Antibody design against a Streptomyces ATPase

The site on this Streptomyces ATPase is a largely helical surface where acidic, basic and amide side chains lie among aromatic rings and small nonpolar residues. An antibody must cover the greasy patches without leaving the charges between them unpartnered. All structures and binding outcomes here are computed, and none comes from an experiment.

Target: MTDHTQQPVTITSFGYGHAPAPEATAVYDVRAHFRDPHVDPALRHQTAESPDVFATVMNTPGVAALVDCIVHTVFSYRAGPTPAPITIAIGCVGGRHRSAAIAIRVAQILAGAQMPATLEHRDIARPVIARPETSTGDTAPATAAGGR

Starting antibody Fv: VH: EVQLQESGPSLVKPSQTLSLTCSVTGDSITSAFWSWIRKFPGNKLEYMGYIMSNGITFYHPSLKSRISITRDTSKNQYYLQLNSVTTEDTATYYCARYYLDYWGQGTSVTVSS VL: DIVLTQSPATLSVTPGDSVSLSCRASQSVEHSLHWYQQKSHESPRLLIKYVSGRASGIPSRFSGSGSGTDFTLSINSVETEDFGMYFCQQDFKNPHTFGGGTKLEIK

Computed backbone of the complex, before any changes:
Amino acid sequence: MTDHTQQPVTITSFGYGHAPAPEATAVYDVRAHFRDPHVDPALRHQTAESPDVFATVMNTPGVAALVDCIVHTVFSYRAGPTPAPITIAIGCVGGRHRSAAIAIRVAQILAGAQMPATLEHRDIARPVIARPETSTGDTAPATAAGGR
Amino acid sequence: EVQLQESGPSLVKPSQTLSLTCSVTGDSITSAFWSWIRKFPGNKLEYMGYIMSNGITFYHPSLKSRISITRDTSKNQYYLQLNSVTTEDTATYYCARYYLDYWGQGTSVTVSS
Amino acid sequence: DIVLTQSPATLSVTPGDSVSLSCRASQSVEHSLHWYQQKSHESPRLLIKYVSGRASGIPSRFSGSGSGTDFTLSINSVETEDFGMYFCQQDFKNPHTFGGGTKLEIK
Repeated sequence: MTDHTQQPVTITSFGYGHAPAPEATAVYDVRAHFRDPHVDPALRHQTAESPDVFATVMNTPGVAALVDCIVHTVFSYRAGPTPAPITIAIGCVGGRHRSAAIAIRVAQILAGAQMPATLEHRDIARPVIARPETSTGDTAPATAAGGR
Repeated sequence: EVQLQESGPSLVKPSQTLSLTCSVTGDSITSAFWSWIRKFPGNKLEYMGYIMSNGITFYHPSLKSRISITRDTSKNQYYLQLNSVTTEDTATYYCARYYLDYWGQGTSVTVSS
Repeated sequence: DIVLTQSPATLSVTPGDSVSLSCRASQSVEHSLHWYQQKSHESPRLLIKYVSGRASGIPSRFSGSGSGTDFTLSINSVETEDFGMYFCQQDFKNPHTFGGGTKLEIK
């Protein structure tokens, strides 16, 4: 009878190029290790809402395993003897591609595991709702030059 | 190089328990999630359930009262147990990695008197 | 449960034809829709992951499109080795489900 939803889970995607990582229980930096050397530069103008971008990110070697690890981390924190909010932040440079796609997939798997999470996209061009939106902006001009 | 192989009986009597083993090579079963799928006569596929890398399981609701998926990490194996089988459980059973990119060869199981 | 409805159930074509196979979901599966091929006496083979991502080793004549509830697998210039069963599958929500399949056969 007692409400068992007192341990909220939040999955946040963000871009290091826009602002520092948000305060979170765990932060995953996906900038360096998950660049696909064969990625078409034209995909930069799309977001994780695009099937091509989403598929490219999810099919990047190591990303599926990372998604599984993040899900495992959430369950580990939930299993702890003291309940507390669990917040996971996932960051790439712009917050439109890798971090957004990974966050979406983590949230889907958690929901399927009867552990629904709030999904937030801090730096996608539109407000975070249930999924990332296409940005009409070009991610290239903000490379490392953006205010952090 | 991930390879999966099903093993177990090809014939099970009604009301008994079907027990299958999936042996995995080329990957540790603790580094991924693992699934059981079956194909009925007539080419209908059913996703039976999966076990996560931490051992948590999810089952198809129609099977929830009868199914168990477990693992033995020291043998790099995971298992299907399906209780109280009927002739309607006659199918080819596949083990597969969660993302269904690697499948076993399948094992045909007939439930018959 | 999310029901995936594939059409047509059977598609008879001549090698060289271009074809489209439909998969329609009873509710949105977002991008979590995948395509498999199964030939007689073989295990299913992953063709397309996440709507449009061609799996390793899959010829470029296979492509996928769609979003939300309506998805299409396209085969440009069907070859004789392409005949067999095709299934869509969603892993957006438990229980994960498969479509009923489309049989691609020689005319």

Residues are numbered sequentially along each chain, not by an antibody convention. Each step is compared with the parent sequence, the best design up to that point.

Step 1. Heavy-chain N54D puts an acid in place of a CDR-H2 amide resting on target H72. Predicted binding is about the same, and the parent stays. The aspartate touches target H72 and F75, apparently gaining nothing from its charge.

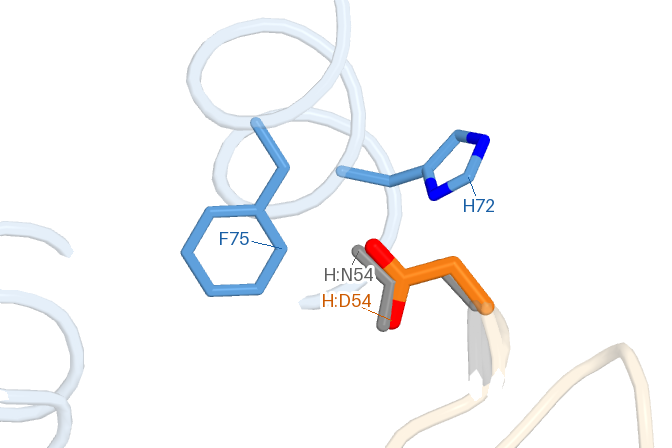
Heavy-chain N54D near target H72 and F75, with the old side chain gray, the new one orange and target residues blue. Throughout, dashed lines are the polar contacts of just the one model drawn; the description keeps to bonds found in a majority of the models.

Step 2. Light-chain V51I enlarges a residue lying on target P51, and light-chain F92A removes a ring from target Q108. The pair comes out ahead in the prediction and becomes the parent. Isoleucine still covers the proline, while alanine only grazes the glutamine. Better nonpolar fit or relief of crowding could explain the gain.

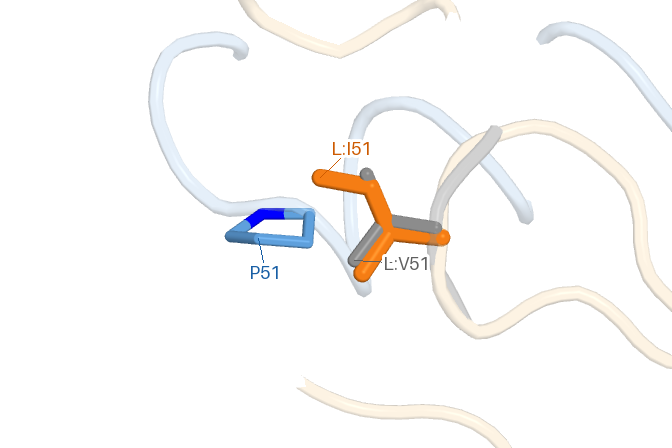
Light-chain V51I beside target P51.

Step 3. Light-chain Y50 lies against target F54, A55, M58 and R105, hydrogen-bonding to the arginine, while light-chain S52 hydrogen-bonds to target D52. With Y50M and S52A, predicted binding is much weaker, so both are dropped. Methionine keeps the packing, but both hydrogen bonds vanish, as does one from the light-chain D91 backbone to target R105. Nonpolar contact alone seems insufficient here.

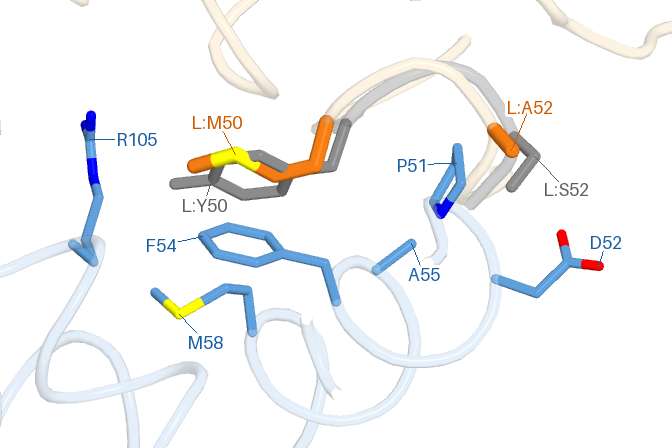
Light-chain Y50M and S52A among target P51, D52, F54, A55, M58 and R105.

Step 4. Heavy-chain Y50L replaces a ring that brushes target G112 and A113, and light-chain S52F replaces the serine bonded to target D52. This variant is less likely to bind, by the model, and is set aside. Leucine makes no lasting contact, and phenylalanine settles on target A55, T56 and N59. Losing the serine's hydrogen bond may again contribute.

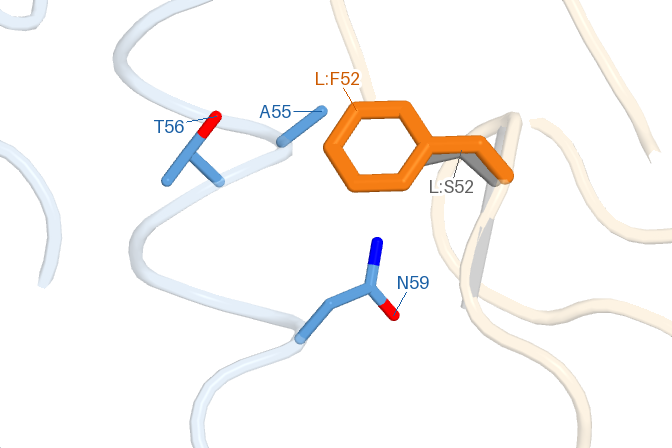
Light-chain S52F near target A55, T56 and N59, with the old binder overlaid on the new pose.

Step 5. Light-chain A92E adds an acid where alanine grazes target Q108, and light-chain N94I removes an amide bonded to the backbone of target G112. The variant falls far behind in the prediction and is discarded. With no reliable pose, the cause is uncertain, although isoleucine's side chain cannot hydrogen-bond.

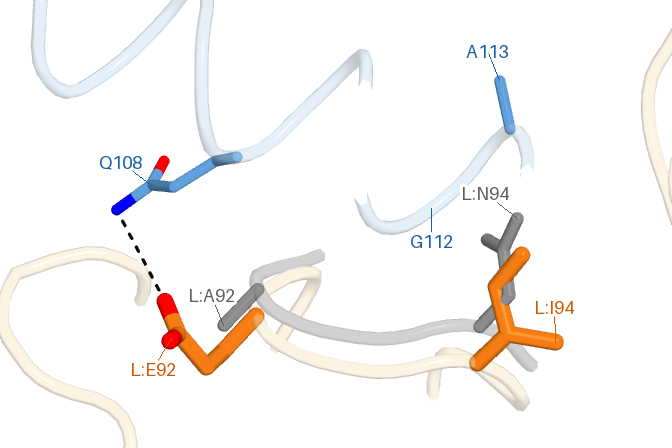
Light-chain A92E and N94I near target Q108, G112 and A113.

Step 6. Heavy-chain A32R lengthens a CDR-H1 residue that hardly reaches target D68, and light-chain N94S shortens the partner of target G112. Predicted binding is stronger, and both are carried forward. Arginine forms a salt bridge with target D68 and leans on A65, while serine preserves the bond to the target backbone. The charge pair is a plausible cause, though neither replacement is tested alone.

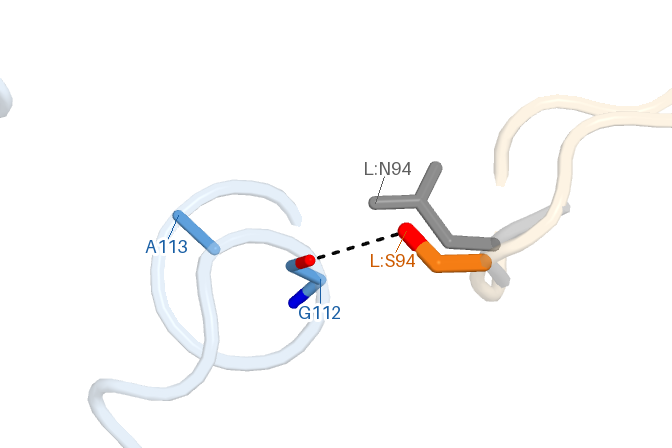
Light-chain N94S beside target G112 and A113.

Step 7. Heavy-chain R32Y replaces that salt-bridging arginine. Heavy-chain Y99F takes the hydroxyl from a CDR-H3 tyrosine that touches target A64, D68 and I109 and hydrogen-bonds to the aspartate. By the model, binding is far less likely, and the parent stands. No trustworthy pose emerges, perhaps because target D68 loses both polar partners.

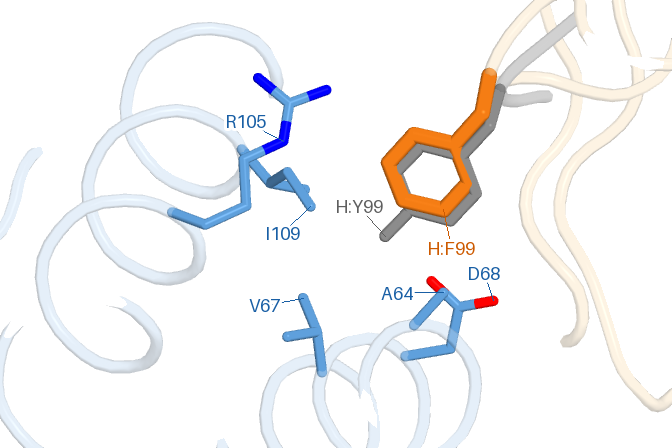
Heavy-chain Y99F among target A64, V67, D68, R105 and I109.

Step 8. Heavy-chain R32N and light-chain D91S neutralize the salt-bridge partners of target D68 and R105, respectively. Predicted binding is much weaker, and neither is kept. The model cannot place the antibody with confidence, suggesting that short neutral groups cannot stand in for at least one of these charges.

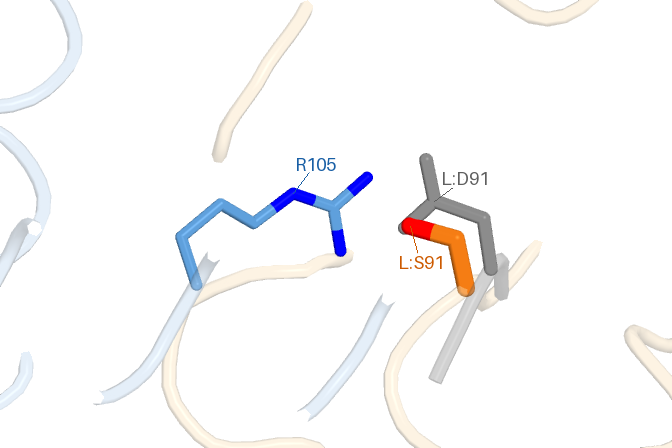
Light-chain D91S beside target R105.

Step 9. Heavy-chain R32K and Y99I exchange the arginine and tyrosine bonded to target D68 for lysine and isoleucine. The pair comes out far behind in the prediction and is dropped. Lysine scarcely reaches the aspartate, and isoleucine has no steady contact. A nearby positive charge seems insufficient, at least without the tyrosine.

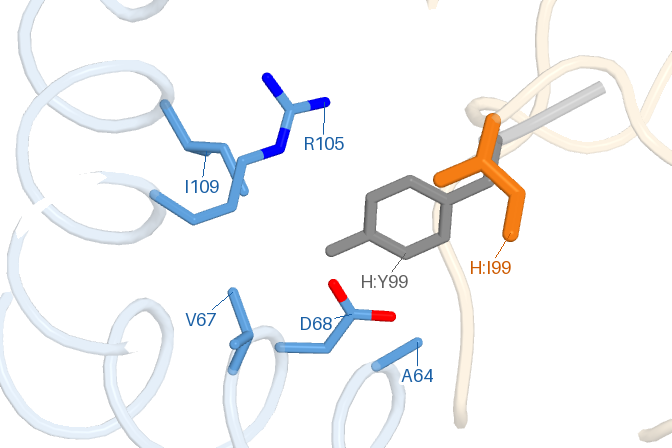
Heavy-chain Y99I among target A64, V67, D68, R105 and I109.

Step 10. Heavy-chain M52L puts a branched side chain where methionine lies on target F75. The model rates it more likely to bind, making it the new parent. Leucine meets target A113, heavy-chain F33 shifts from target D68 to H72 and F75, and heavy-chain Y50 hydrogen-bonds to the target G112 backbone. The benefit probably comes from this wider repacking.

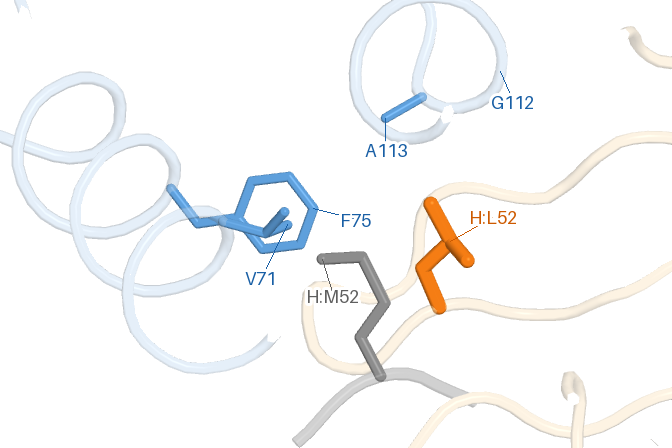
Heavy-chain M52L among target V71, F75, G112 and A113.

Step 11. Light-chain S32R replaces a serine hydrogen-bonded to target R105 and Q108, and light-chain S94R replaces one now only skimming target G112. Predicted binding drops sharply, so the parent stays. The pose is unresolved, but a bulky cation beside target R105 could bring both crowding and repulsion.

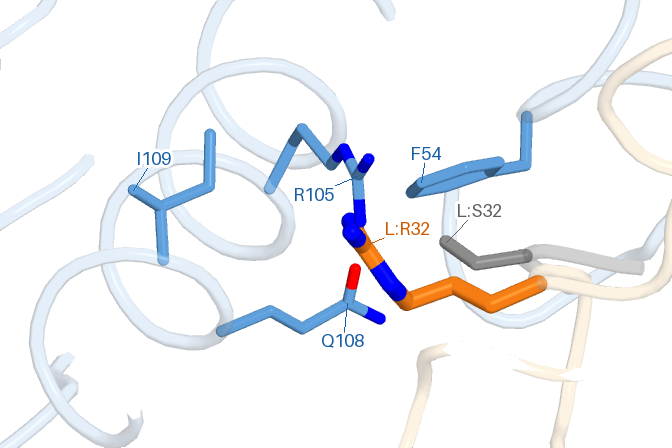
Light-chain S32R overlaid on the parent pose, near target F54, R105, Q108 and I109.

Step 12. Heavy-chain F33S removes the ring on target H72 and F75, while light-chain S32K changes the serine bonded to target R105 and Q108. This variant is far less likely to bind, by the model, and is abandoned. No dependable pose is found. Lost aromatic packing, another cation beside target R105, or both could be responsible.

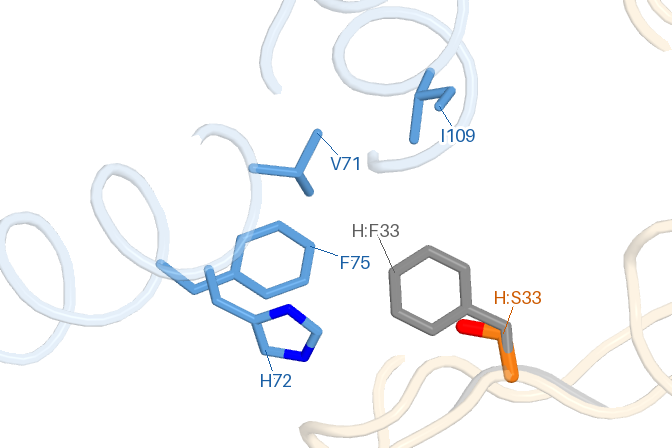
Heavy-chain F33S overlaid on the parent pose, near target V71, H72, F75 and I109.

Step 13. Light-chain I51V restores valine against target P51, and light-chain A92S adds a hydroxyl at the edge of target Q108. The two come out level with the parent in the prediction and are not adopted. Contacts are essentially unchanged, hinting that step 2 owes more to losing phenylalanine than to gaining isoleucine.

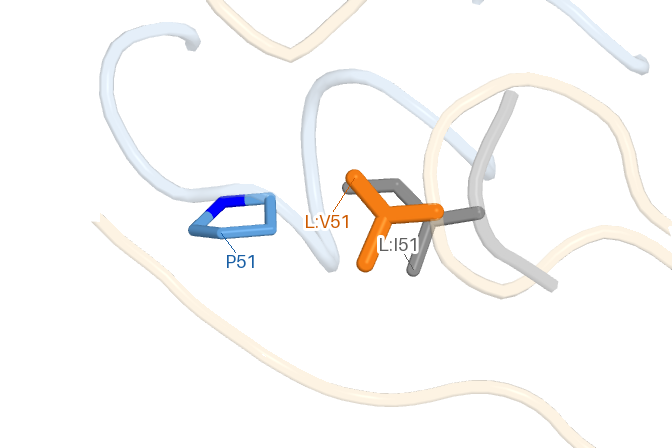
Light-chain I51V beside target P51.

Step 14. Light-chain K49G removes a framework side chain that just reaches target N59. Predicted binding hardly changes, and the parent is retained. Glycine only brushes target A55, and although contacts shift elsewhere, the lysine appears dispensable in this design.

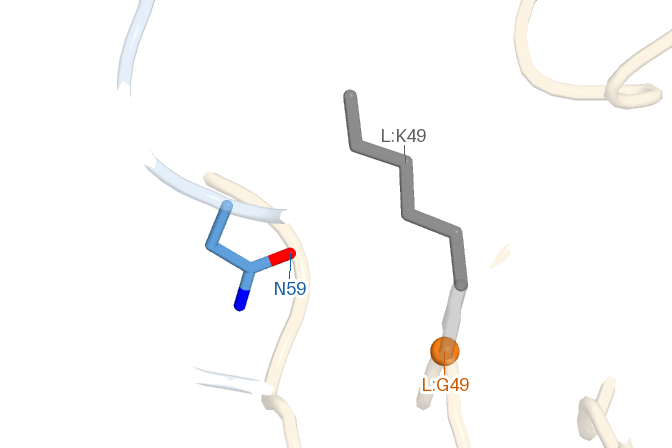
Light-chain K49G near target N59.

Step 15. Heavy-chain N54S shortens a residue now on target F75, and light-chain S94D adds an acid where serine skims target G112. The variant comes out behind in the prediction and is left out. Both new residues touch the same partners, but heavy-chain F33 leaves target H72 and F75, and heavy-chain L52 leaves target A113. That rearrangement may be the cost, or the carboxylate may sit poorly beside a backbone carbonyl.

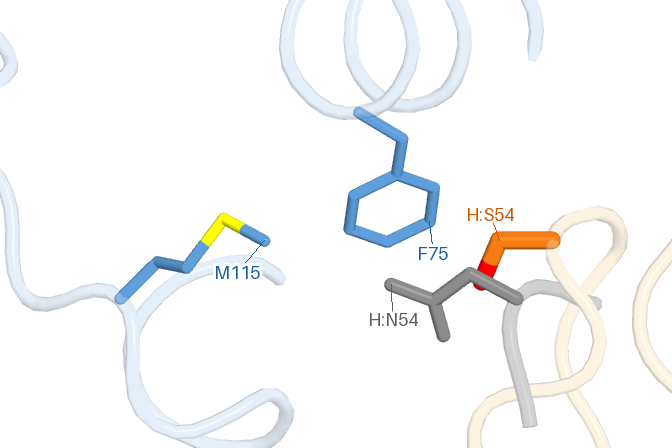
Heavy-chain N54S near target F75 and M115.

Step 16. Heavy-chain L52M restores methionine where leucine touches target A113, and heavy-chain S53G removes a side chain hydrogen-bonded to target H72. Predicted binding is stronger, and both are kept. Methionine covers target H72 and F75, while glycine bonds to the histidine through its backbone. Only that glycine distinguishes this design from the step 6 design, which it outranks, so the glycine appears helpful, perhaps by letting the loop sit closer.

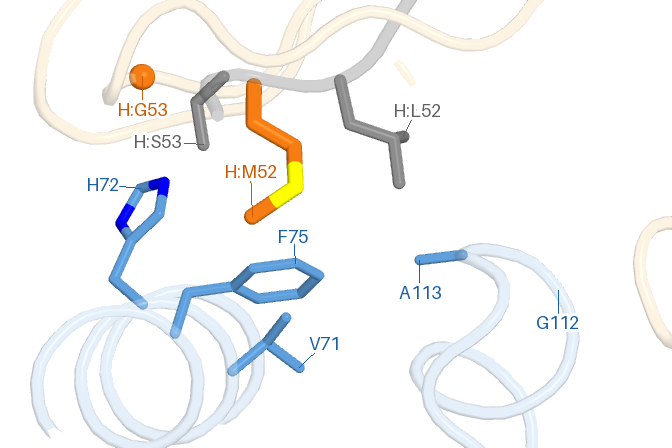
Heavy-chain L52M and S53G among target V71, H72, F75, G112 and A113.

The step 16 design is the best overall, with a confidently modelled interface and much stronger predicted binding than the start. It carries heavy-chain A32R and S53G and light-chain V51I, F92A and N94S.

Final antibody: VH: EVQLQESGPSLVKPSQTLSLTCSVTGDSITSRFWSWIRKFPGNKLEYMGYIMGNGITFYHPSLKSRISITRDTSKNQYYLQLNSVTTEDTATYYCARYYLDYWGQGTSVTVSS VL: DIVLTQSPATLSVTPGDSVSLSCRASQSVEHSLHWYQQKSHESPRLLIKYISGRASGIPSRFSGSGSGTDFTLSINSVETEDFGMYFCQQDAKSPHTFGGGTKLEIK

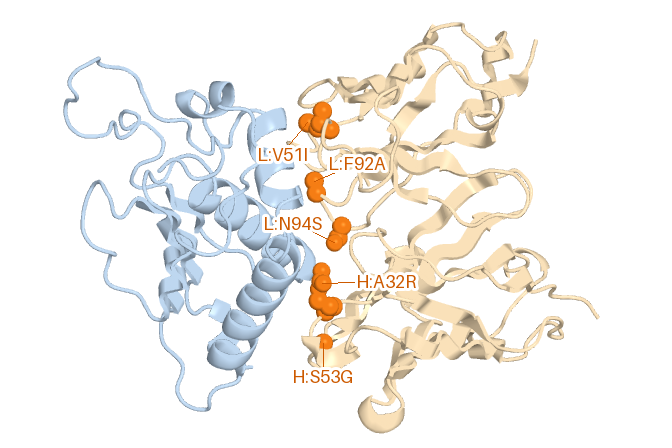
The final complex, with the target pale blue, the antibody pale orange and side chains that differ from the start as orange spheres.

The predictions favor polar partners for two target charges. Target D68 takes heavy-chain R32 and Y99, while target R105 takes light-chain D91, Y50 and the small S32. Around them, the preferred design has aromatic or nonpolar packing from heavy-chain F33 and M52 on the target V71, H72 and F75 patch, with glycine at heavy-chain 53, and from light-chain Y50 on target F54 and M58. Serines at light-chain 52 and 94 suit target D52 and the G112 backbone, and a small residue suits light-chain 92. Light-chain 49 and 51 appear more tolerant.

The model disfavors stripping the polar partners from target D68 or R105, placing long cations at light-chain 32, and putting isoleucine, arginine or aspartate at light-chain 94. These warnings all come from paired replacements, so each residue's share remains uncertain.